# Fitting a minibinder to a DUF3572 family protein

The surface this binder covers is mostly helical, a patch of hydrophobic side chains interspersed with polar and charged ones. It belongs to a DUF3572 family protein from Hyphomicrobiales, and the 66-residue minibinder meets it with its first and third helices.

Target sequence: MALKRERPDPEAMAIDALGFLAEDVERISRFLAITGIEPGSLRAAAGEPLFLVSVLDHLLADEALLLAYAANRRIAPEMLADARQRLGGRPDFD

Starting binder: VARALTSLAEMLMERYGGHLPPETRRQAEARLRELQRRFREAPGSKATEQEALRVAQQIARDLAAA

The predicted pose of the binder on its target:
Amino acid sequence: MALKRERPDPEAMAIDALGFLAEDVERISRFLAITGIEPGSLRAAAGEPLFLVSVLDHLLADEALLLAYAANRRIAPEMLADARQRLGGRPDFD
Amino acid sequence: VARALTSLAEMLMERYGGHLPPETRRQAEARLRELQRRFREAPGSKATEQEALRVAQQIARDLAAA
Repeated sequence: MALKRERPDPEAMAIDALGFLAEDVERISRFLAITGIEPGSLRAAAGEPLFLVSVLDHLLADEALLLAYAANRRIAPEMLADARQRLGGRPDFD
Repeated sequence: VARALTSLAEMLMERYGGHLPPETRRQAEARLRELQRRFREAPGSKATEQEALRVAQQIARDLAAA
């Protein structure tokens, strides 16, 4: 599926944002620290559906980071907010 | 950081790896296995940390592009 040609699924956008954070050890480290994810618990936390929500919330809570991501990917910052709302709408298990 | 990134890469492949083209998935899995081995051998090394960063970044980029 060519996610780049259309409005991506919220999960795909969250994964892309995570990859953007991983380009910089300080950015990804700050995300892990703020979310309270320790190395030993990351596996369990990352397996939860809400993990991707926390990625988008991290960007949405930090305007400078949000704008950097949006500019780097050449997307409107509003697309992250839209993706976050769509992702938080509870999939199958709630 | 290296442990966290390794765990992240493992989760991404477990949850989303089926979305990758088969050759891309095979390459990503091979890199993850090597990262896991390096992490077991030298968990605190800077080289392992940088490798974990590269592997997680590449998996995330491949998934977003798929």

All structures and binding effects here are inferred by computation, not observed. Each candidate is built from the incumbent, the best design so far, and compared with it. Edits always refer to the binder.

## 1. L5W + L53I

What happens when L5W enlarges a side chain in helix 1 and L53I reshapes one in helix 3?

Result: The candidate scores far below the starting design. Binder Leu5 originally rests on target Ile28, and binder Leu53 on target Ala22 and Val25, but the edited binder cannot be placed reliably. Bulky tryptophan or beta-branched isoleucine may fit poorly, and the pair does not reveal which.

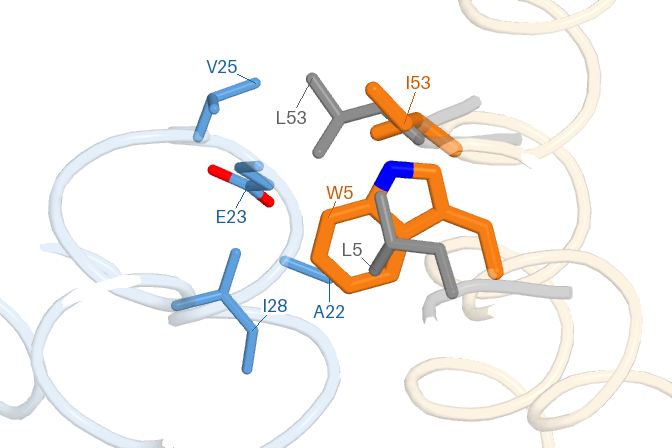
L5W + L53I near target Ala22, Val25 and Ile28, with old side chains gray, new ones orange and target residues blue. Here and below, any dashes link polar atoms that lie close in one sampled model; a bond that most other predictions lack is treated as absent in the text.

## 2. Y16V + L53Y

Can the binder give up one aromatic ring through Y16V and gain another through L53Y?

Result: The modelled interface deteriorates sharply. In the incumbent, Tyr16 lies against target Ile15 and Leu52, which valine may be too short to reach. Tyrosine at binder position 53 could also crowd target Ala22 and Val25. No dependable pose emerges to test either idea.

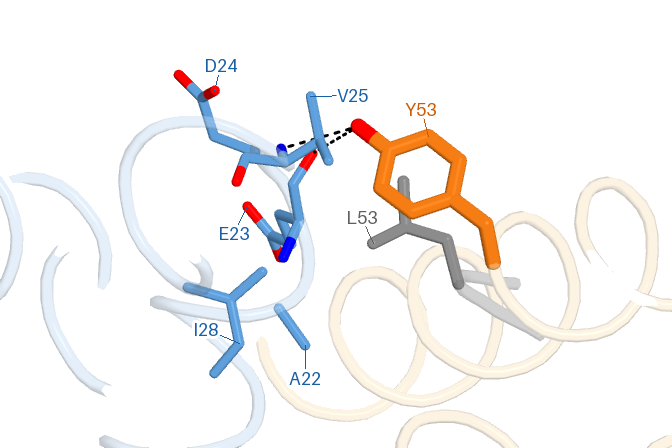
L53Y beside target Ala22, Val25 and Ile28.

## 3. H19R

Does the longer, positively charged side chain of H19R make a difference in helix 1?

Result: Predicted binding is essentially unchanged, and the edit is not kept. Binder His19 has no consistent partner, whereas arginine forms a salt bridge with target Glu11. Binder Glu49 also gains contact with target Val25. The cost of desolvating and ordering arginine may cancel the new attraction.

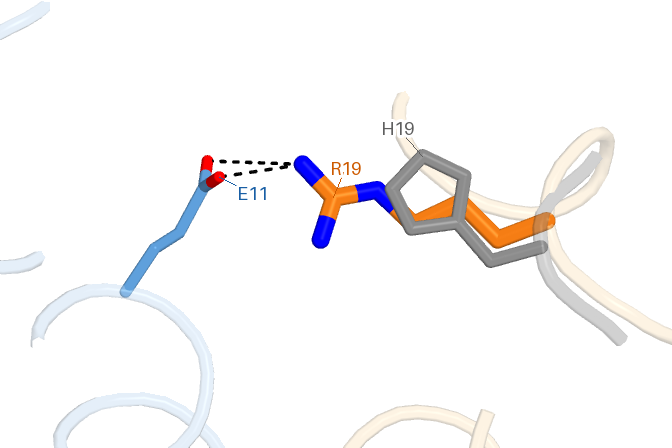
H19R and target Glu11.

## 4. A64K

What does a positive charge do near the end of helix 3, as in A64K?

Result: The edit is predicted to weaken binding. Binder Ala64 sits against target Asp16, seemingly a good partner for lysine, yet the candidate has no trustworthy pose. Nearby positive charges, on binder Arg61 and target Arg73, might make another unwelcome.

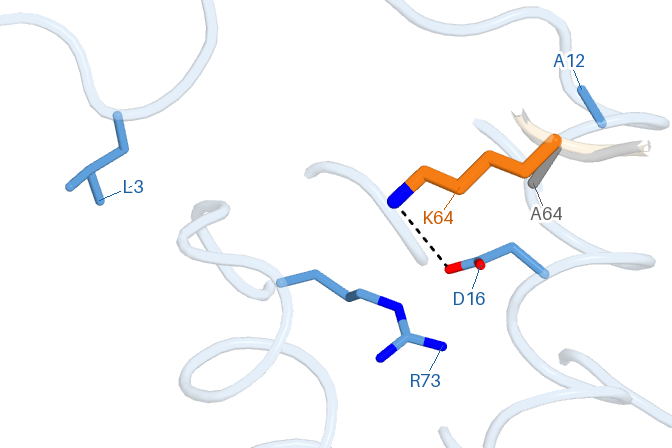
A64K with target Ala12, Asp16 and Arg73.

## 5. A60L

How does helix 3 respond to the larger hydrophobic side chain of A60L?

Result: The modelled interface improves, and this candidate becomes the incumbent. Binder Ala60 only grazes target Ile15 and Gly19, while leucine settles against both and reaches target Leu18. Glycine has no side chain, so it plausibly leaves a hollow for leucine to fill. Elsewhere, target Ala22 trades binder Leu53 for Leu5, and binder Met11 meets target Arg43.

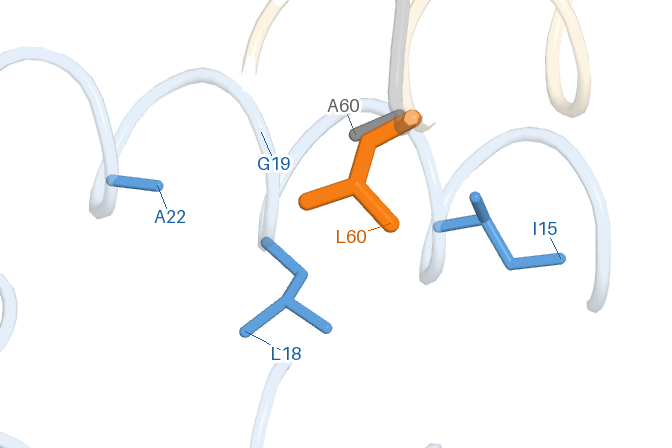
A60L among target Ile15, Leu18, Gly19 and Ala22.

## 6. L12S + R15E

What follows in helix 1 when L12S introduces a small polar residue and R15E reverses a charge?

Result: The pair is predicted to weaken binding greatly, leaving no reliable placement. In the incumbent, Leu12 brushes target Leu18, while Arg15 lies against target Gly47 and hydrogen-bonds to its backbone. Glutamate cannot donate that bond, and serine removes hydrophobic bulk, so either could be responsible.

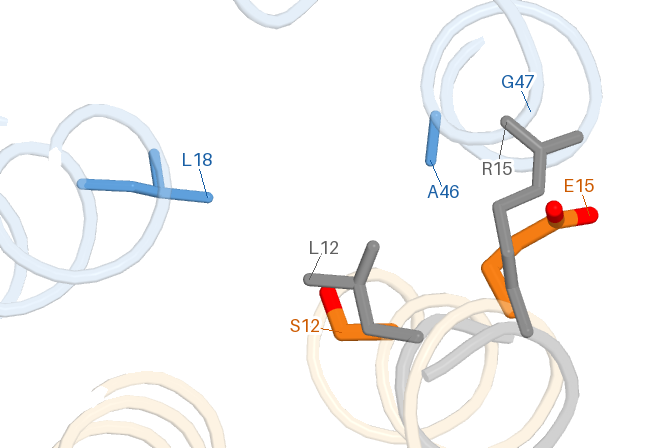
L12S + R15E near target Leu18, Ala46 and Gly47.

## 7. Q57H

Does it matter if Q57H replaces an amide with a ring in helix 3?

Result: The candidate scores level with the incumbent, which stays. Like glutamine, histidine leans on target Glu23, and it also reaches target Gly19. Both side chains are polar and able to form hydrogen bonds, which may explain the even exchange.

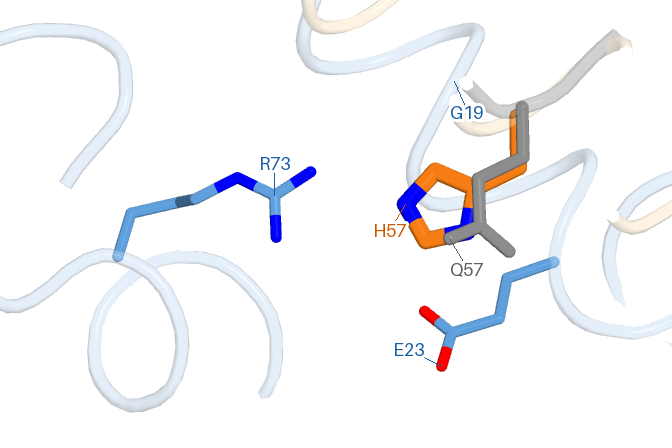
Q57H with target Gly19, Glu23 and Arg73.

## 8. L8R + L60G

How does the binder fare when L8R adds a charge and L60G removes a side chain?

Result: It scores far below the incumbent, and its position on the target becomes uncertain. Before the edits, binder Leu8 contacts target Leu18 and Leu42, and binder Leu60 covers target Ile15, Leu18 and Gly19. Arginine probably puts charge in an oily patch, while glycine sacrifices packing and may loosen the helix. Their effects cannot be separated.

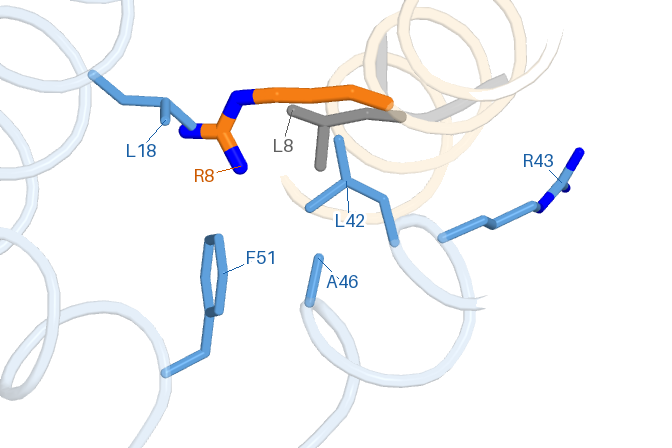
L8R laid onto the earlier design's pose, near target Leu18, Leu42 and Phe51.

## 9. V1S + L5I

What comes of making the first residue polar with V1S and moving a branch point in helix 1 with L5I?

Result: Together they are predicted to strengthen binding, and both are carried forward. Binder Val1 skims target Ile28, Ser29 and Pro39; serine skims only Ser29. Binder Leu5 rests on target Ala22 and Ile28; isoleucine lightly touches target Val25, Ser29 and Leu32.

The gain may come from an accompanying shift in pose. Binder Leu8, Met11 and Gln57 pick up target Ile28, Phe51 and Ala22, respectively, while binder Ala4 leaves target Pro39 and Leu42, and binder Ser7 leaves target Arg43.

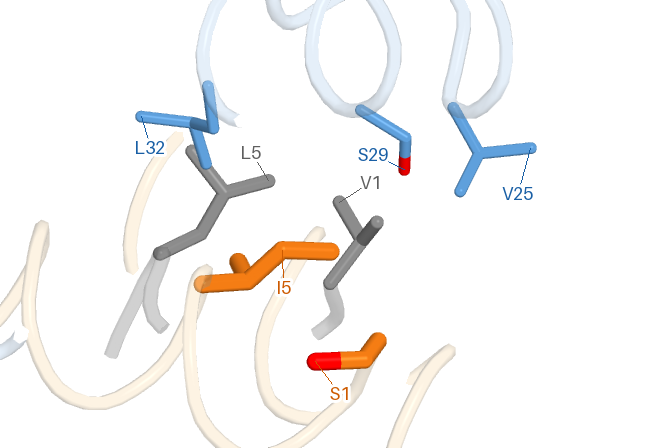
V1S + L5I near target Val25, Ser29 and Leu32, with the old binder laid onto the new pose.

## 10. E14W + L53I

What if E14W swaps an acid for an aromatic ring while L53I reshapes a leucine?

Result: The modelled interface deteriorates. Binder Glu14 contacts target Arg43 and forms a salt bridge with it, whereas tryptophan merely grazes target Ala46. Binder Ile53 keeps target Val25 but loses the contact leucine makes with Ala22 in the current pose. Either loss could account for the decline.

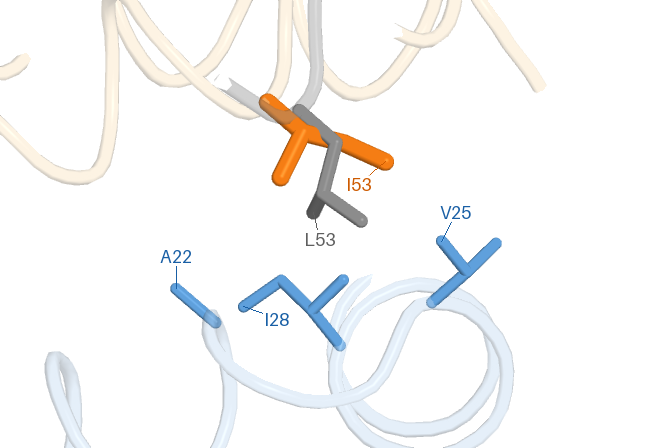
L53I beside target Ala22, Val25 and Ile28.

## 11. S7N

Does helix 1 notice the somewhat larger polar side chain of S7N?

Result: Predicted binding holds steady, so serine stays. Asparagine rests on target Pro39, where serine only brushes Pro39 and Leu42, and binder Glu10 gains a salt bridge with target Arg43. The contacts do not explain why this brings no benefit.

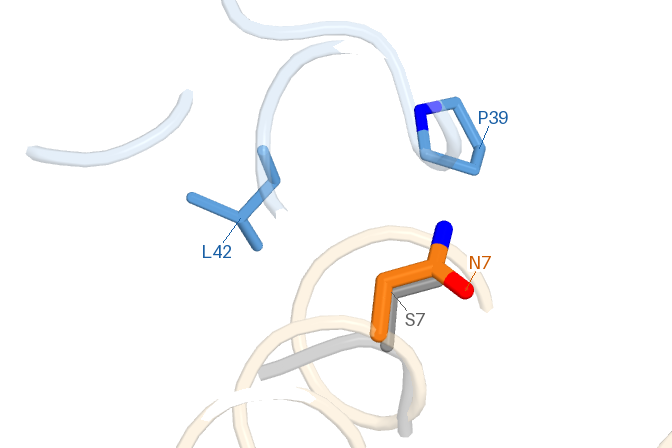
S7N with target Pro39 and Leu42.

## 12. R61A + A64K

How does A64K behave when R61A removes a neighbouring positive charge?

Result: The candidate roughly ties with the incumbent, and neither edit is kept. Binder position 61 has no lasting contact as arginine or alanine. Binder Ala64 grazes target Ile15, while lysine forms a salt bridge with target Asp16 but approaches target Arg73, so attraction and repulsion may offset each other. Binder Leu63 also settles on target Ile15.

Removing Arg61 might explain the contrast with candidate 4, but the incumbent has changed too.

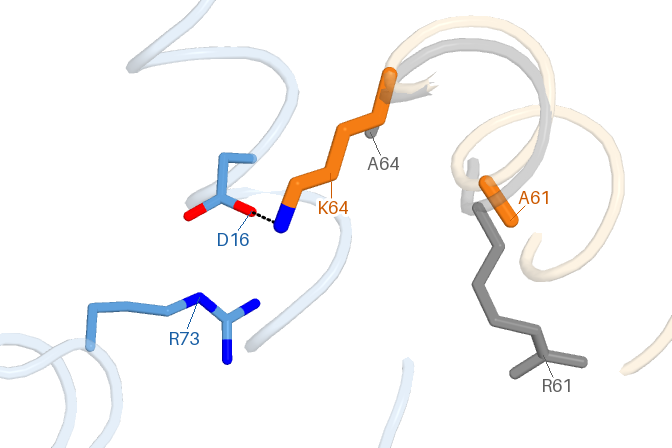
R61A + A64K near target Asp16 and Arg73.

## 13. E49Q + A56V

What happens in helix 3 when E49Q removes a charge and A56V adds bulk?

Result: The candidate scores above the incumbent and replaces it. Binder Gln49 lies on target Val25 just as glutamate does, and binder Val56 just reaches target Ala22, where alanine has no regular contact. Binder Leu8 also gains target Phe51. A neutral amide may suit the hydrophobic neighbour, or valine may fill spare room, but neither edit is tested alone.

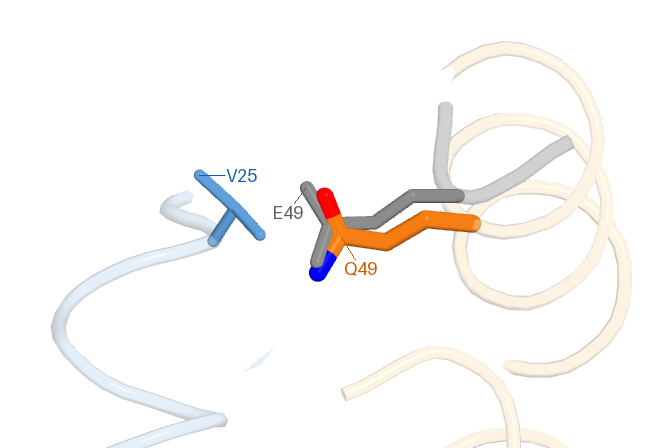
E49Q beside target Val25.

## 14. Q57I

Can the hydrophobic side chain of Q57I take over from glutamine?

Result: The edit is predicted to weaken binding severely, and no convincing pose remains. Binder Gln57 now sits against target Ala22 and hydrogen-bonds to its backbone, which an isoleucine side chain cannot do. Since histidine is tolerated in an earlier incumbent, this position seems to prefer a polar group, no beta branch, or both.

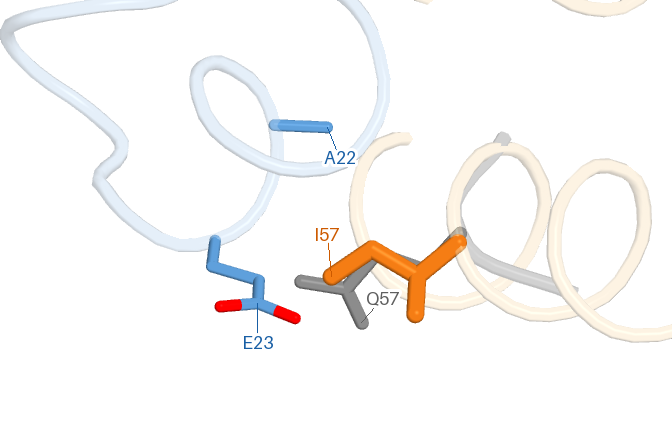
Q57I with target Ala22 and Glu23.

## 15. Q49K + L53M

How do two long, flexible side chains, from Q49K and L53M, fare in helix 3?

Result: The modelled interface deteriorates markedly. Lysine retains only a glancing version of glutamine's contact with target Val25. Methionine keeps leucine's partners, target Ala22 and Val25, and adds Ile28. A charge beside valine or the cost of ordering methionine may hurt, but the contacts alone do not explain so large a drop.

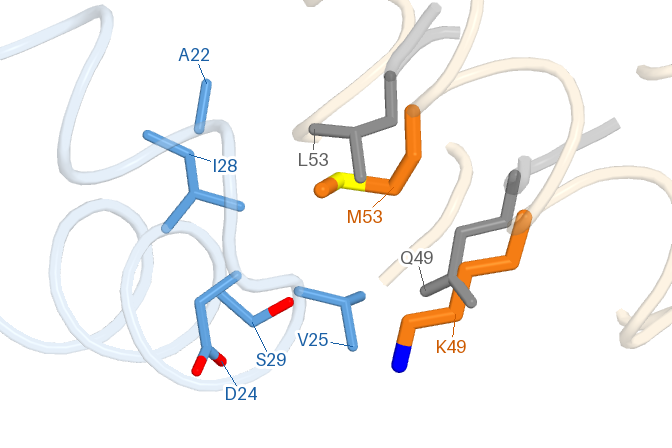
Q49K + L53M near target Ala22, Val25 and Ile28.

## 16. L12A

What is the effect of shortening a helix 1 side chain with L12A?

Result: This candidate scores far below the incumbent. Binder Leu12 only brushes target Leu18, and alanine has no stable contact. Elsewhere, binder Ala4 loses target Leu32, while binder Gln57 and Ala64 gain target Glu23 and Asp16, respectively. Leucine may support the binder's own helix packing, which would make it more important than its light touch suggests.

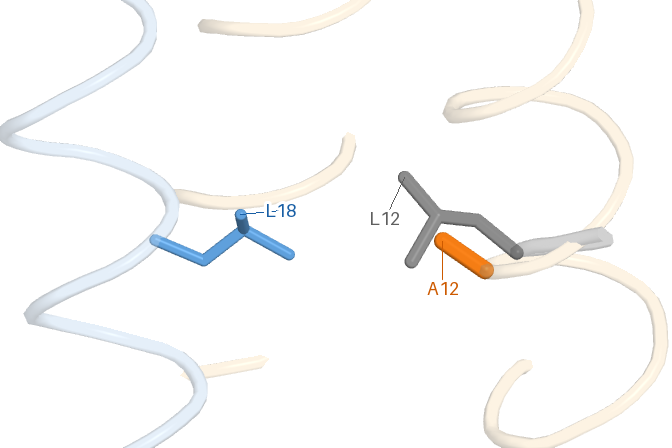
L12A and target Leu18.

## 17. H19Y + L63I

Does anything change with a different ring from H19Y and different branching from L63I?

Result: The modelled interface is about as good as before, and the incumbent stands. Tyrosine gives up histidine's faint contact with target Glu48. Isoleucine meets target Ile15 more fully than leucine, but binder Leu60 loses target Gly19. These small changes appear to balance.

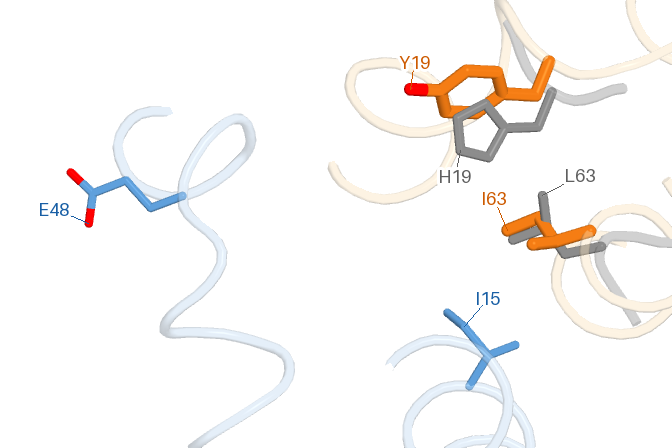
H19Y + L63I with target Ile15 and Glu48.

## 18. S7A

Does the hydroxyl group removed by S7A matter?

Result: Predicted binding is much the same, and the edit is not adopted. Serine and alanine both rest on target Pro39. Together with candidate 11, this suggests that the position accepts several compact side chains.

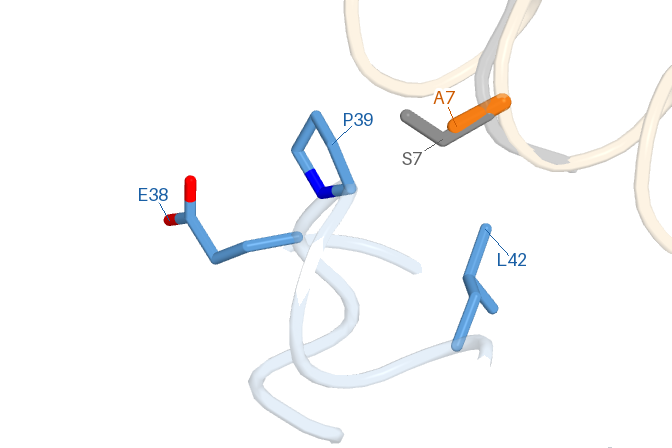
S7A near target Glu38, Pro39 and Leu42.

## 19. R3Y + L60K

What if R3Y takes a positive charge off helix 1 while L60K puts one on helix 3?

Result: The pair is predicted to weaken binding substantially, with no dependable arrangement of the complex. In the incumbent, Arg3 lies on target Pro39, and Leu60 on target Leu18 and Gly19. Burying lysine at that nonpolar site is a likely cost, although the tyrosine may contribute.

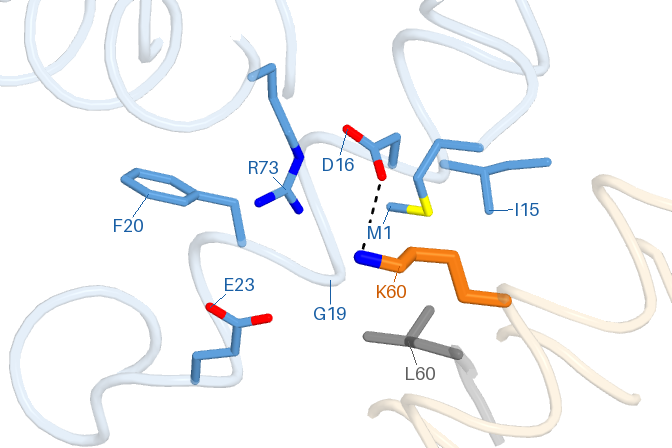
L60K near target Ile15, Asp16, Gly19 and Glu23.

## The resulting design

The best design overall is candidate 13, which carries V1S + L5I + E49Q + A56V + A60L and scores far above the start, with a confidently predicted interface.

Final binder: SARAITSLAEMLMERYGGHLPPETRRQAEARLRELQRRFREAPGSKATQQEALRVVQQILRDLAAA

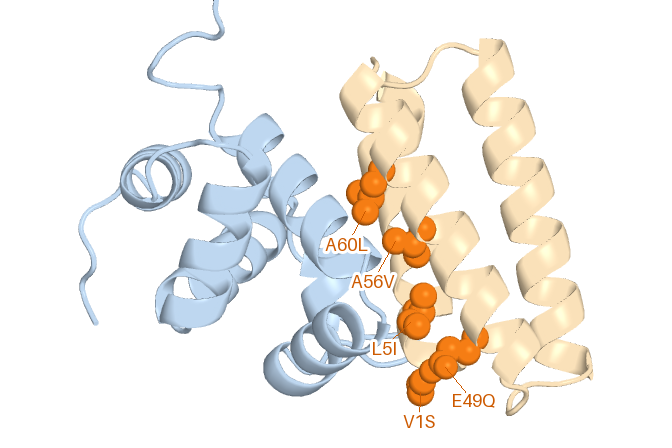
The whole final complex, with the target pale blue, the binder pale orange and side chains that differ from the start as orange spheres.

## What this target wants

The predictions favor hydrophobic contact from both helices. On helix 1, Leu8 meets target Ile28, Leu32 and Phe51, Met11 shares Phe51, and Tyr16 covers target Glu48 and Leu52. On helix 3, Leu53 lies on target Ala22 and Val25, and Leu60 on target Leu18 and Gly19. Single edits support leucine over alanine at binder positions 60 and 12, whereas Ser1 with Ile5, and Gln49 with Val56, are favored only as pairs.

Beside this patch, the predictions favor a hydrogen-bonding side chain at binder position 57 and allow some variety at 7 and 19. They disfavor isoleucine at 57 and, on the evidence of paired edits, replacing Leu53 or placing positive charge at 8, 49 or 60. Extra salt bridges around the edge bring no predicted gain, so a close hydrophobic fit appears to be the better priority.